Designing a minibinder for peptide deformylase

The target is peptide deformylase from Flavobacteriales.

Target sequence: MKYIIKTFLFTLLFSTVAYSQQYEKLTTQEKELILVDTTQMMRVTQTKFHNDSIILKSVSKPINPNDKLTKVLAKRMLKSVQDVNHRGVGIAAPQVGINRRMVLVQRFDKENKPFEVFINPEISWKSELMQKGPEGDLSFDERGMIMRHYSVQVQYYNLKGEKVTEILEGFTAVIFQHERDHLDGILLVDRQKEQENLKFKPSSTTANLYFIEK

Starting minibinder: MIDKEVLKKLIKIFKRKPNVKEFKGSTSKGGRSIVFPRKDGAILFLRLNKDGKLLGIEITDVDEETIKELNEVLKKEYGITLEELEKELKS

Structure prediction before any mutation:
Amino acid sequence: MKYIIKTFLFTLLFSTVAYSQQYEKLTTQEKELILVDTTQMMRVTQTKFHNDSIILKSVSKPINPNDKLTKVLAKRMLKSVQDVNHRGVGIAAPQVGINRRMVLVQRFDKENKPFEVFINPEISWKSELMQKGPEGDLSFDERGMIMRHYSVQVQYYNLKGEKVTEILEGFTAVIFQHERDHLDGILLVDRQKEQENLKFKPSSTTANLYFIEK
Amino acid sequence: MIDKEVLKKLIKIFKRKPNVKEFKGSTSKGGRSIVFPRKDGAILFLRLNKDGKLLGIEITDVDEETIKELNEVLKKEYGITLEELEKELKS
């Protein structure tokens, strides 16, 4: 429901515009990509191809969590990340050619390590405590050691359209941060460059945990 | 390991229920995290190793009285204040 309320000097009425949550509709091209073969994986974009690189470096738009095509996209992304020839632990929609804000993350913190869907994910808090680890990407061959926040508070919608707030920590938090970066066109190599001039001090001699040295 | 009595003292100070999560093994080196939440994050975050040693602590948006109360707990249970701990962990 939308309302336009305007302030008038005579009545001293204050107007606000009430906005419903609106999502940009999927484009015809997006729908065609999602629906071309709904039982199959989607091609994983590769930075070596110019058009794929444009997609991977673009900022993604929110997607409607209640759209049934969002469910179809999620199912196809799952097939892509579980491809026996190119398996990953997470995948973002730009990596299947769709600039929409959805990622899949393997939950290493849960029994059986299921993949879960994070729609329109946001980080509302990040620990200063950091963790260092090797990362790779399905869309290019370069690998590297990356510092990630150890814990993040995340807000997202699940496939039922429900808003969820939770704390992710450890490796699952690494995967989530990596995949969410794709939604802003950020690749692990960009994070490596960002961190080149930062100094990190270990939090202890027995943990692979760090703080940024100031 | 943070014990139940320490948690009770922290609950009394921060007036909220903590989220406690245990970690096994590999990349995290095991142990425990304890999060006292606020609307957009944590008012207190503690990270402990498997032996209960404090690996990290973060505090956000608290007044000096709350800091003093927290320091009393930290000094009693871990032998260190916030300021001393931040120096040690960052040095």
């Amino acid at each position: 429901m939308k309302y336009i309320i305007k302030t008038f000097l005579f009545t001293l009425l204050f107007s606000t515009v009430a906005y419903s949550q609106q999502y940009e509709k999927l484009t015809t091209q997006e729908k065609e990509l999602i629906l071309v073969d709904t039982t199959q994986m989607m091609r994983v974009t590769q930075t070596k191809f110019h058009n794929d690189s444009i997609i991977l470096k673009s900022v993604s738009k929110p997607i409607n969590p209640n759209d049934k095509l969002t469910k179809v996209l999620a199912k196809r992304m799952l097939k892509s990340v579980q491809d026996v020839n190119h398996r990953g632990v997470g995948i973002a929609a730009p990596q299947v050619g769709i600039n929409r804000r959805m990622v899949l993350v393997q939950r290493f913190d849960k029994e059986n390590k299921p993949f879960e869907v994070f729609i329109n994910p946001e980080i509302s808090w990040k620990s200063e405590l950091m963790q260092k680890g090797p990362e790779g990407d399905l869309s290019f061959d370069e690998r590297g050691m990356i510092m990630r926040h150890y814990s993040v508070q995340v807000q997202y919608y699940n496939l039922k359209g429900e808003k969820v707030t939770e704390i992710l920590e450890g490796f699952t938090a690494v995967i989530f941060q990596h995949e969410r970066d794709h939604l802003d066109g950020i690749l692990l190599v960009d994070r490596q460059k960002e961190q080149e001039n930062l100094k990190f001090k270990p939090s202890s001699t027995t943990a692979n945990l760090y703080f940024i040295e100031k | 390991m943070i014990d139940k009595e320490v948690l009770k003292k922290l609950i009394k100070i921060f007036k909220r229920k903590p989220n406690v999560k245990e970690f096994k093994g590999s990349t995290s080196k095991g142990g425990r995290s304890i999060v006292f939440p606020r609307k957009d994050g944590a008012i207190l975050f503690l990270r402990l190793n498997k032996d209960g040693k404090l690996l990290g602590i973060e505090i956000t948006d608290v007044d000096e009285e709350t800091i003093k109360e927290l320091n009393e707990v930290l000094k009693k249970e871990y032998g260190i204040t916030l300021e001393e701990l931040e120096k040690e962990l960052k040095s």

All structures and binding changes here are computed predictions, not measurements.

What happens when the starting binder, our first baseline, takes p.Phe23Arg and p.Lys90Gln together? Phe23 rests against the target's Tyr150 and Glu169, while Lys90 only grazes the target's Glu128, Lys201 and Phe211. Predicted affinity falls sharply, and the pair is dropped. The variant has no reliable docked position. Losing the aromatic ring or the lysine's charge could be responsible, but this design cannot separate the two.

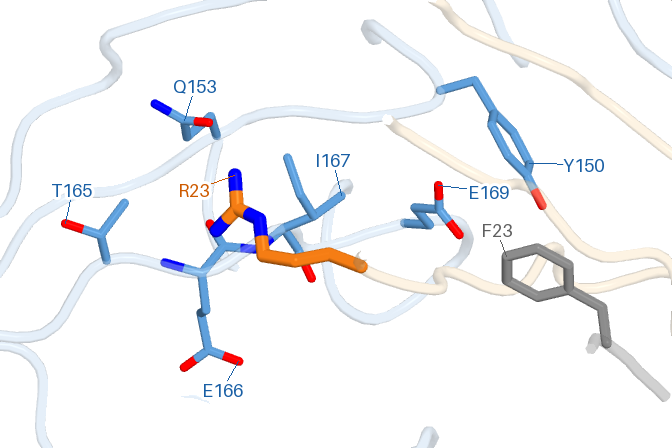
The p.Phe23Arg variant laid onto the earlier pose near target Tyr150, Ile167 and Glu169, with the old side chain gray, the new one orange and target residues blue. Only one of the repeated predictions is pictured each time, with dashes for its possible hydrogen bonds; a bond that most other predictions lack is treated as absent in the text.

How does p.Leu70Ile fare? Leu70 sits in the binder's second helix, with no steady target contact. Predicted affinity falls, so leucine stays. The binder's placement becomes uncertain, which contacts do not explain. Isoleucine branches closer to the backbone and may suit this helix less well.

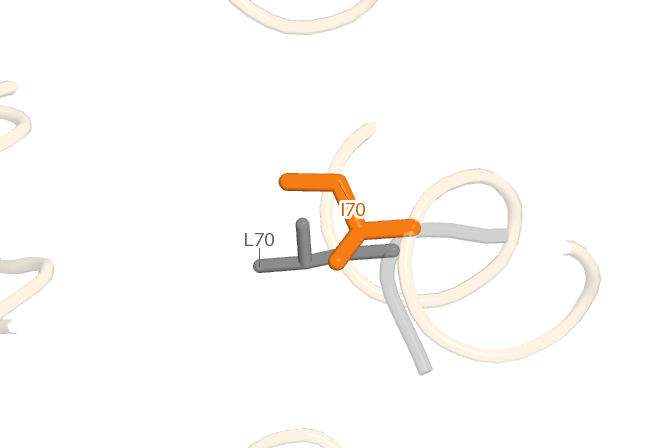
The p.Leu70Ile variant laid onto the earlier pose, with no target residue close enough to draw.

What about p.Gly31Val, in the second strand? Gly31 has no lasting contact with the target. The result is a steep fall in predicted affinity, and the baseline stands. No convincing pose emerges, and with no contact to lose, the cause is unclear.

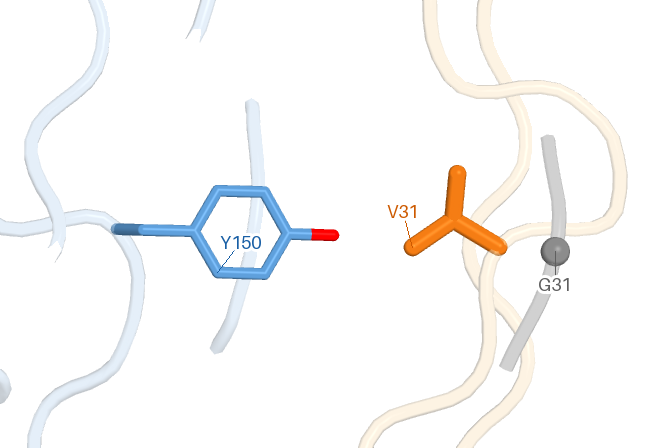
The p.Gly31Val variant laid onto the earlier pose, beside target Tyr150.

What do p.Leu48Met and p.Glu86Lys do as a pair? Neither Leu48, in the third strand, nor Glu86, in the third helix, consistently touches the target. Predicted affinity rises, and both mutations enter the baseline. The new side chains make no steady contacts either, but the binder shifts. Its Phe23 now meets the target's Ile167, Thr27 meets Tyr150, and Ile43 replaces Ala42 against Trp125. The binder also gives up Lys21's salt bridge to target Asp109 and Arg47's hydrogen bond to target Tyr150. A positive charge may be more welcome than a negative one near the target's Glu128, though neither mutation can be credited alone.

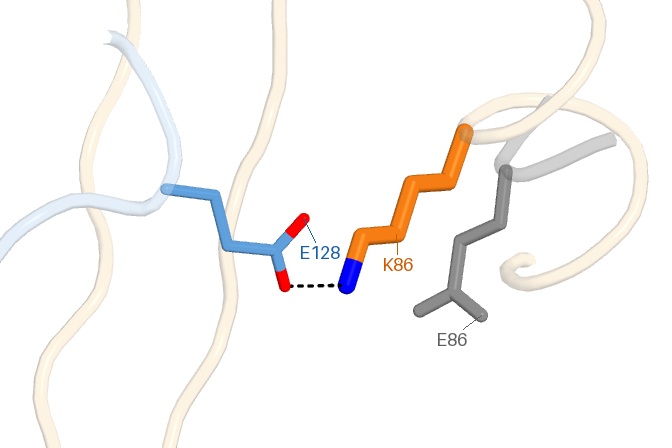
The p.Glu86Lys site and target Glu128, with the old binder laid onto the new pose.

What follows from p.Ser91Lys at the binder's very end? Ser91 brushes the target's Lys201 and Ser204. Predicted affinity falls a long way, and serine is retained. The complex no longer has a well-defined arrangement, perhaps because the new lysine and the target's Lys201 repel each other.

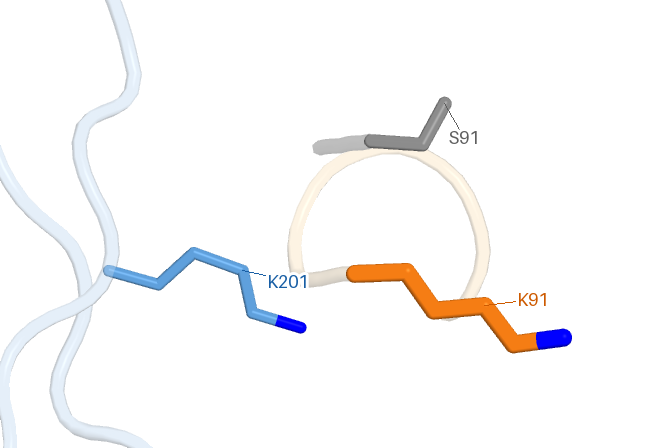
A close-up of p.Ser91Lys with target Lys201.

And p.Pro37Tyr, in the second strand? Pro37 makes only glancing contact with the target's Gln153. Here predicted affinity rises, and tyrosine is carried forward. Its ring lies against the target's Ile167, probably covering nonpolar surface that proline cannot reach. It also restores a backbone NH, which may help the strand.

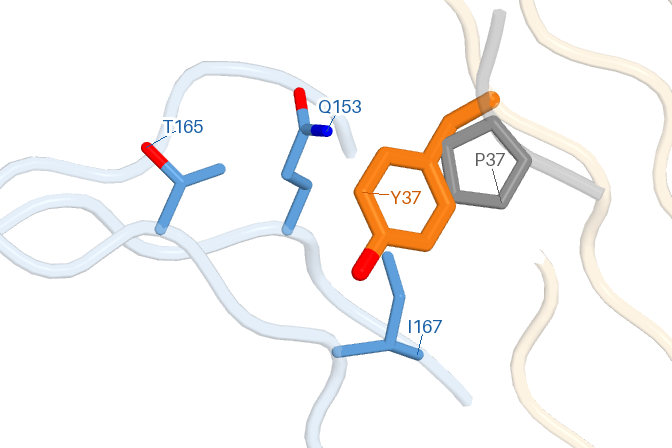
A close-up of p.Pro37Tyr with target Gln153, Thr165 and Ile167.

What is the effect of p.Ser33Asn? Ser33, on the same strand, forms a hydrogen bond with the target's Glu169. A large fall in predicted affinity leaves the baseline as it is. The variant cannot be placed with confidence. Asparagine can also donate hydrogen bonds, so the likely problem is fitting its bulkier amide where a short hydroxyl sits.

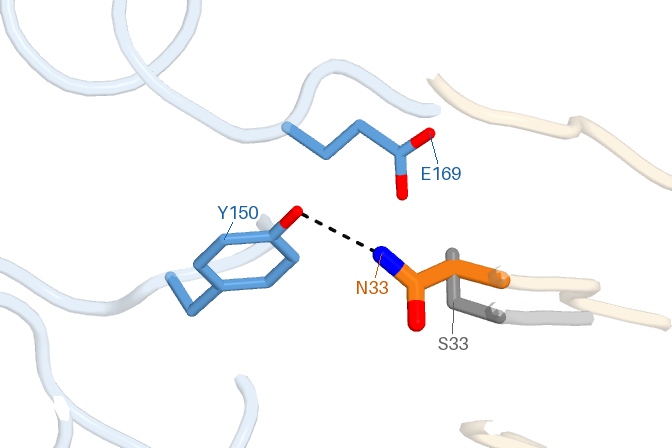
A close-up of p.Ser33Asn with target Tyr150 and Glu169.

How about p.Val35Glu, two residues along? Val35 nestles against the target's Trp125 and Ile167. Predicted affinity falls heavily, so valine remains. No dependable pose is found. Glutamate would put a charge on a greasy patch, close to the target's equally negative Glu169, and both effects probably count against it.

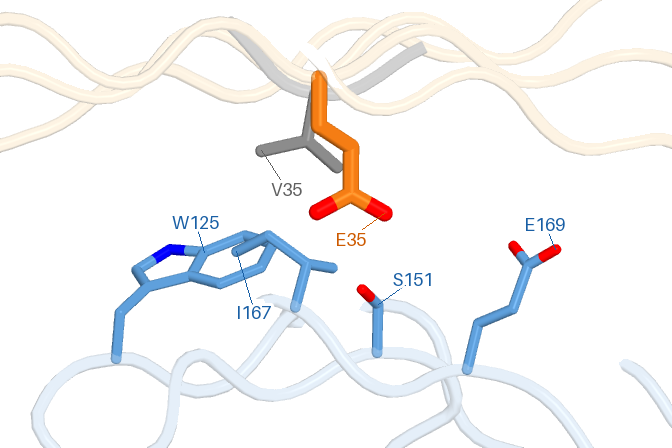
The p.Val35Glu variant laid onto the earlier pose, among target Trp125, Ser151, Ile167 and Glu169.

What does p.Lys90Asn do? In the current baseline, Lys90 forms a salt bridge with the target's Glu128 and leans on its Phe211. The design is set aside, as predicted affinity falls steeply. Asparagine still touches Phe211, but the salt bridge is gone. Elsewhere, the binder's Phe23 trades target Glu169 for Thr165 and Phe45 gains Ser151, while Ser26 loses its backbone hydrogen bond to Tyr150 and Tyr37 leaves Ile167. The lysine's charge and reach seem to steady the wider interface, which would also fit the earlier result with glutamine.

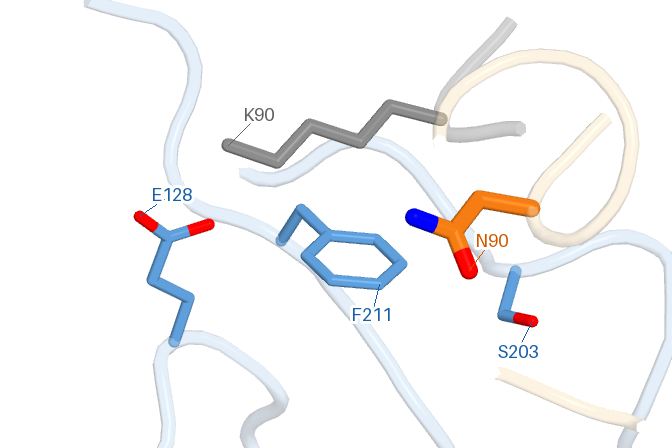
A close-up of p.Lys90Asn with target Glu128, Ser203 and Phe211.

Where does p.Phe23His lead? Phe23, in the first strand, now lies against the target's Ile167 and Glu169. Predicted affinity rises, making this the new baseline. Histidine keeps the packing on Ile167 and adds a hydrogen bond to that residue's backbone. A compact ring with a polar nitrogen appears to serve both purposes, something the long, flexible arginine tried earlier may not manage.

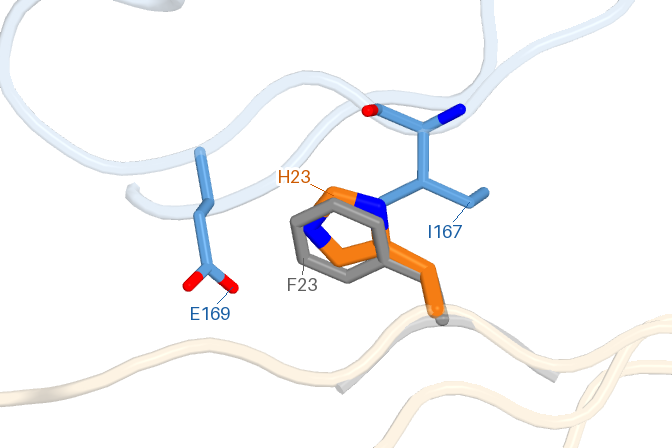
A close-up of p.Phe23His with target Ile167 and Glu169.

What comes of combining p.Ser26Ala with p.Asp61Asn? Ser26 uses its backbone to hydrogen bond with the target's Tyr150 and Glu169, while Asp61 sits in a loop without steady target contact. Predicted affinity holds about level, and neither mutation is adopted. Ala26 only skims those two target residues, and Asn61 gains no partner. The bonds at position 26 may contribute little here, unless the second mutation offsets their loss.

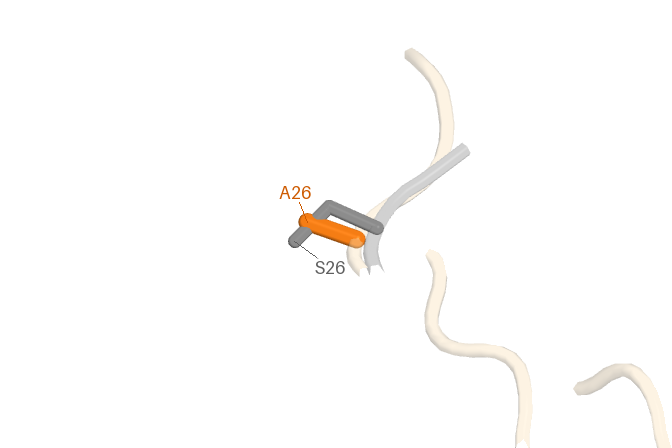
A close-up of p.Ser26Ala, with no target residue near enough to draw.

How do p.Gly31Val and p.Tyr37Pro behave together? Gly31 still has no steady partner, and Tyr37 rests on the target's Ile167. Predicted affinity falls far below that of the baseline, which is kept. The docking becomes unreliable. Removing the ring from Ile167 is a plausible cause, but valine could contribute too.

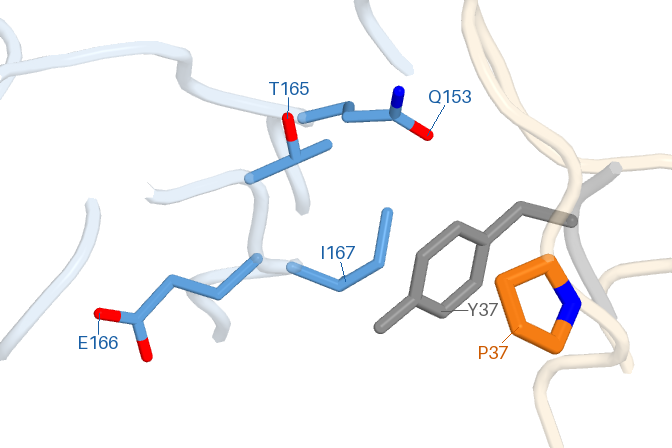
A close-up of p.Tyr37Pro with target Gln153, Thr165, Glu166 and Ile167.

What about p.Ser26Tyr with p.Lys29Arg? Ser26 makes its backbone bonds to the target's Tyr150 and Glu169, and Lys29, in a loop, lightly touches the target's Thr205. Predicted affinity falls, and both original residues stay. Tyr26 preserves the backbone bonds, while Arg29 just grazes Thr205 and Ala207. The larger side chains gain no firm contact, but the contacts neither explain the fall nor single out either mutation.

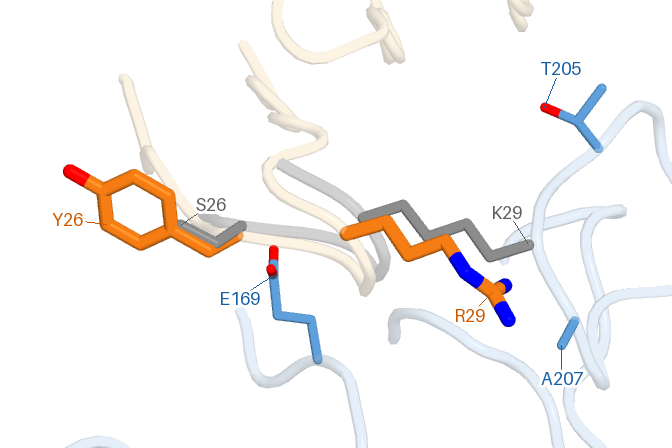
A close-up of p.Ser26Tyr and p.Lys29Arg with target Glu169, Thr205 and Ala207.

What does p.Gly31Val do alone on the present baseline? The glycine again has no regular target contact. This time predicted affinity is essentially unchanged, and the mutation is not carried forward. Val31 brushes the target's Thr206, while the binder's Val35 loses contact with target Trp125. Valine can evidently fit here, so its cost in the starting binder seems to depend on the surrounding sequence or pose.

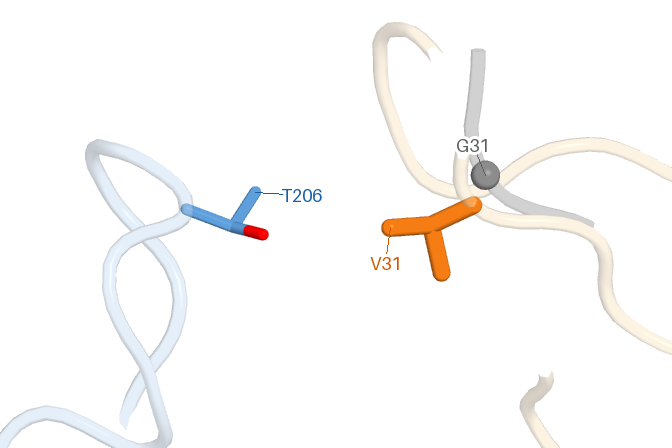
A close-up of p.Gly31Val with target Thr206.

And p.Tyr37Pro by itself? Tyr37 covers the target's Ile167. The fall in predicted affinity is large, so tyrosine stays. Proline makes only faint contact with the target's Gln153, and the binder shifts. Its His23 leaves Ile167 for Tyr150 and Glu169, its Ser26 loses both backbone bonds, and its Lys21 regains the salt bridge to target Asp109. Tyr37 probably helps hold the pose in which His23 reaches Ile167, and its loss could be enough to explain the earlier result with p.Gly31Val alongside.

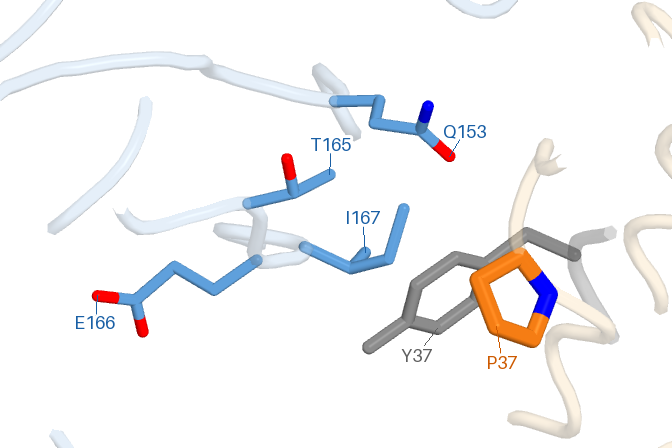
A close-up of p.Tyr37Pro alone, with target Gln153, Thr165, Glu166 and Ile167.

The best design carries p.Phe23His, p.Pro37Tyr, p.Leu48Met and p.Glu86Lys. Its predicted affinity is far above the starting binder's, and its interface is modelled with confidence.

Final sequence: MIDKEVLKKLIKIFKRKPNVKEHKGSTSKGGRSIVFYRKDGAILFLRMNKDGKLLGIEITDVDEETIKELNEVLKKEYGITLEELKKELKS

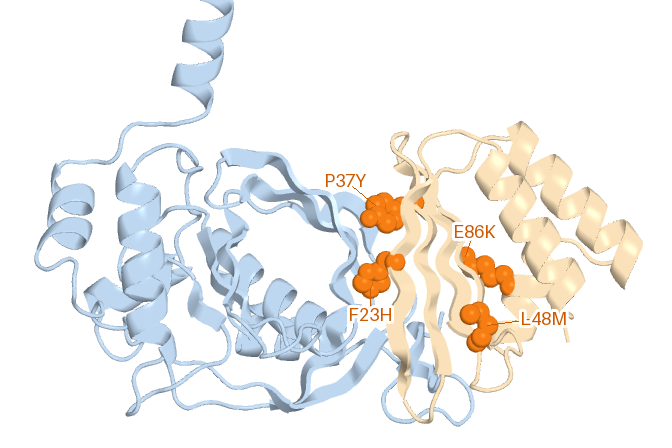
The whole final complex, with the target pale blue, the binder pale orange and side chains that differ from the start as orange spheres.

So what does this target want? The predictions favor covering its Trp125 and Ile167 with a small nonpolar valine at binder position 35, an aromatic tyrosine at 37, and a histidine at 23 that can both pack and hydrogen bond. The binder's Ile43, Phe45 and Thr60 complete the cover on Trp125, while its Thr27 meets Tyr150, Arg47 meets Leu129 and Ser203, and Glu58 bonds to the backbone of Glu128 and Leu129. Those six positions were never varied.

At the polar edges, the predictions favor a small hydroxyl at binder position 33 for the target's Glu169, and a long, positive side chain at 90 for its Glu128. The binder's Lys86 also forms a salt bridge with Glu128 in the final model. They argue against a charge at 35, proline at 37, a larger side chain at 33, a neutral amide at 90 and lysine at 91. They also favor leaving Leu70 alone, even though it has no steady contact with the target.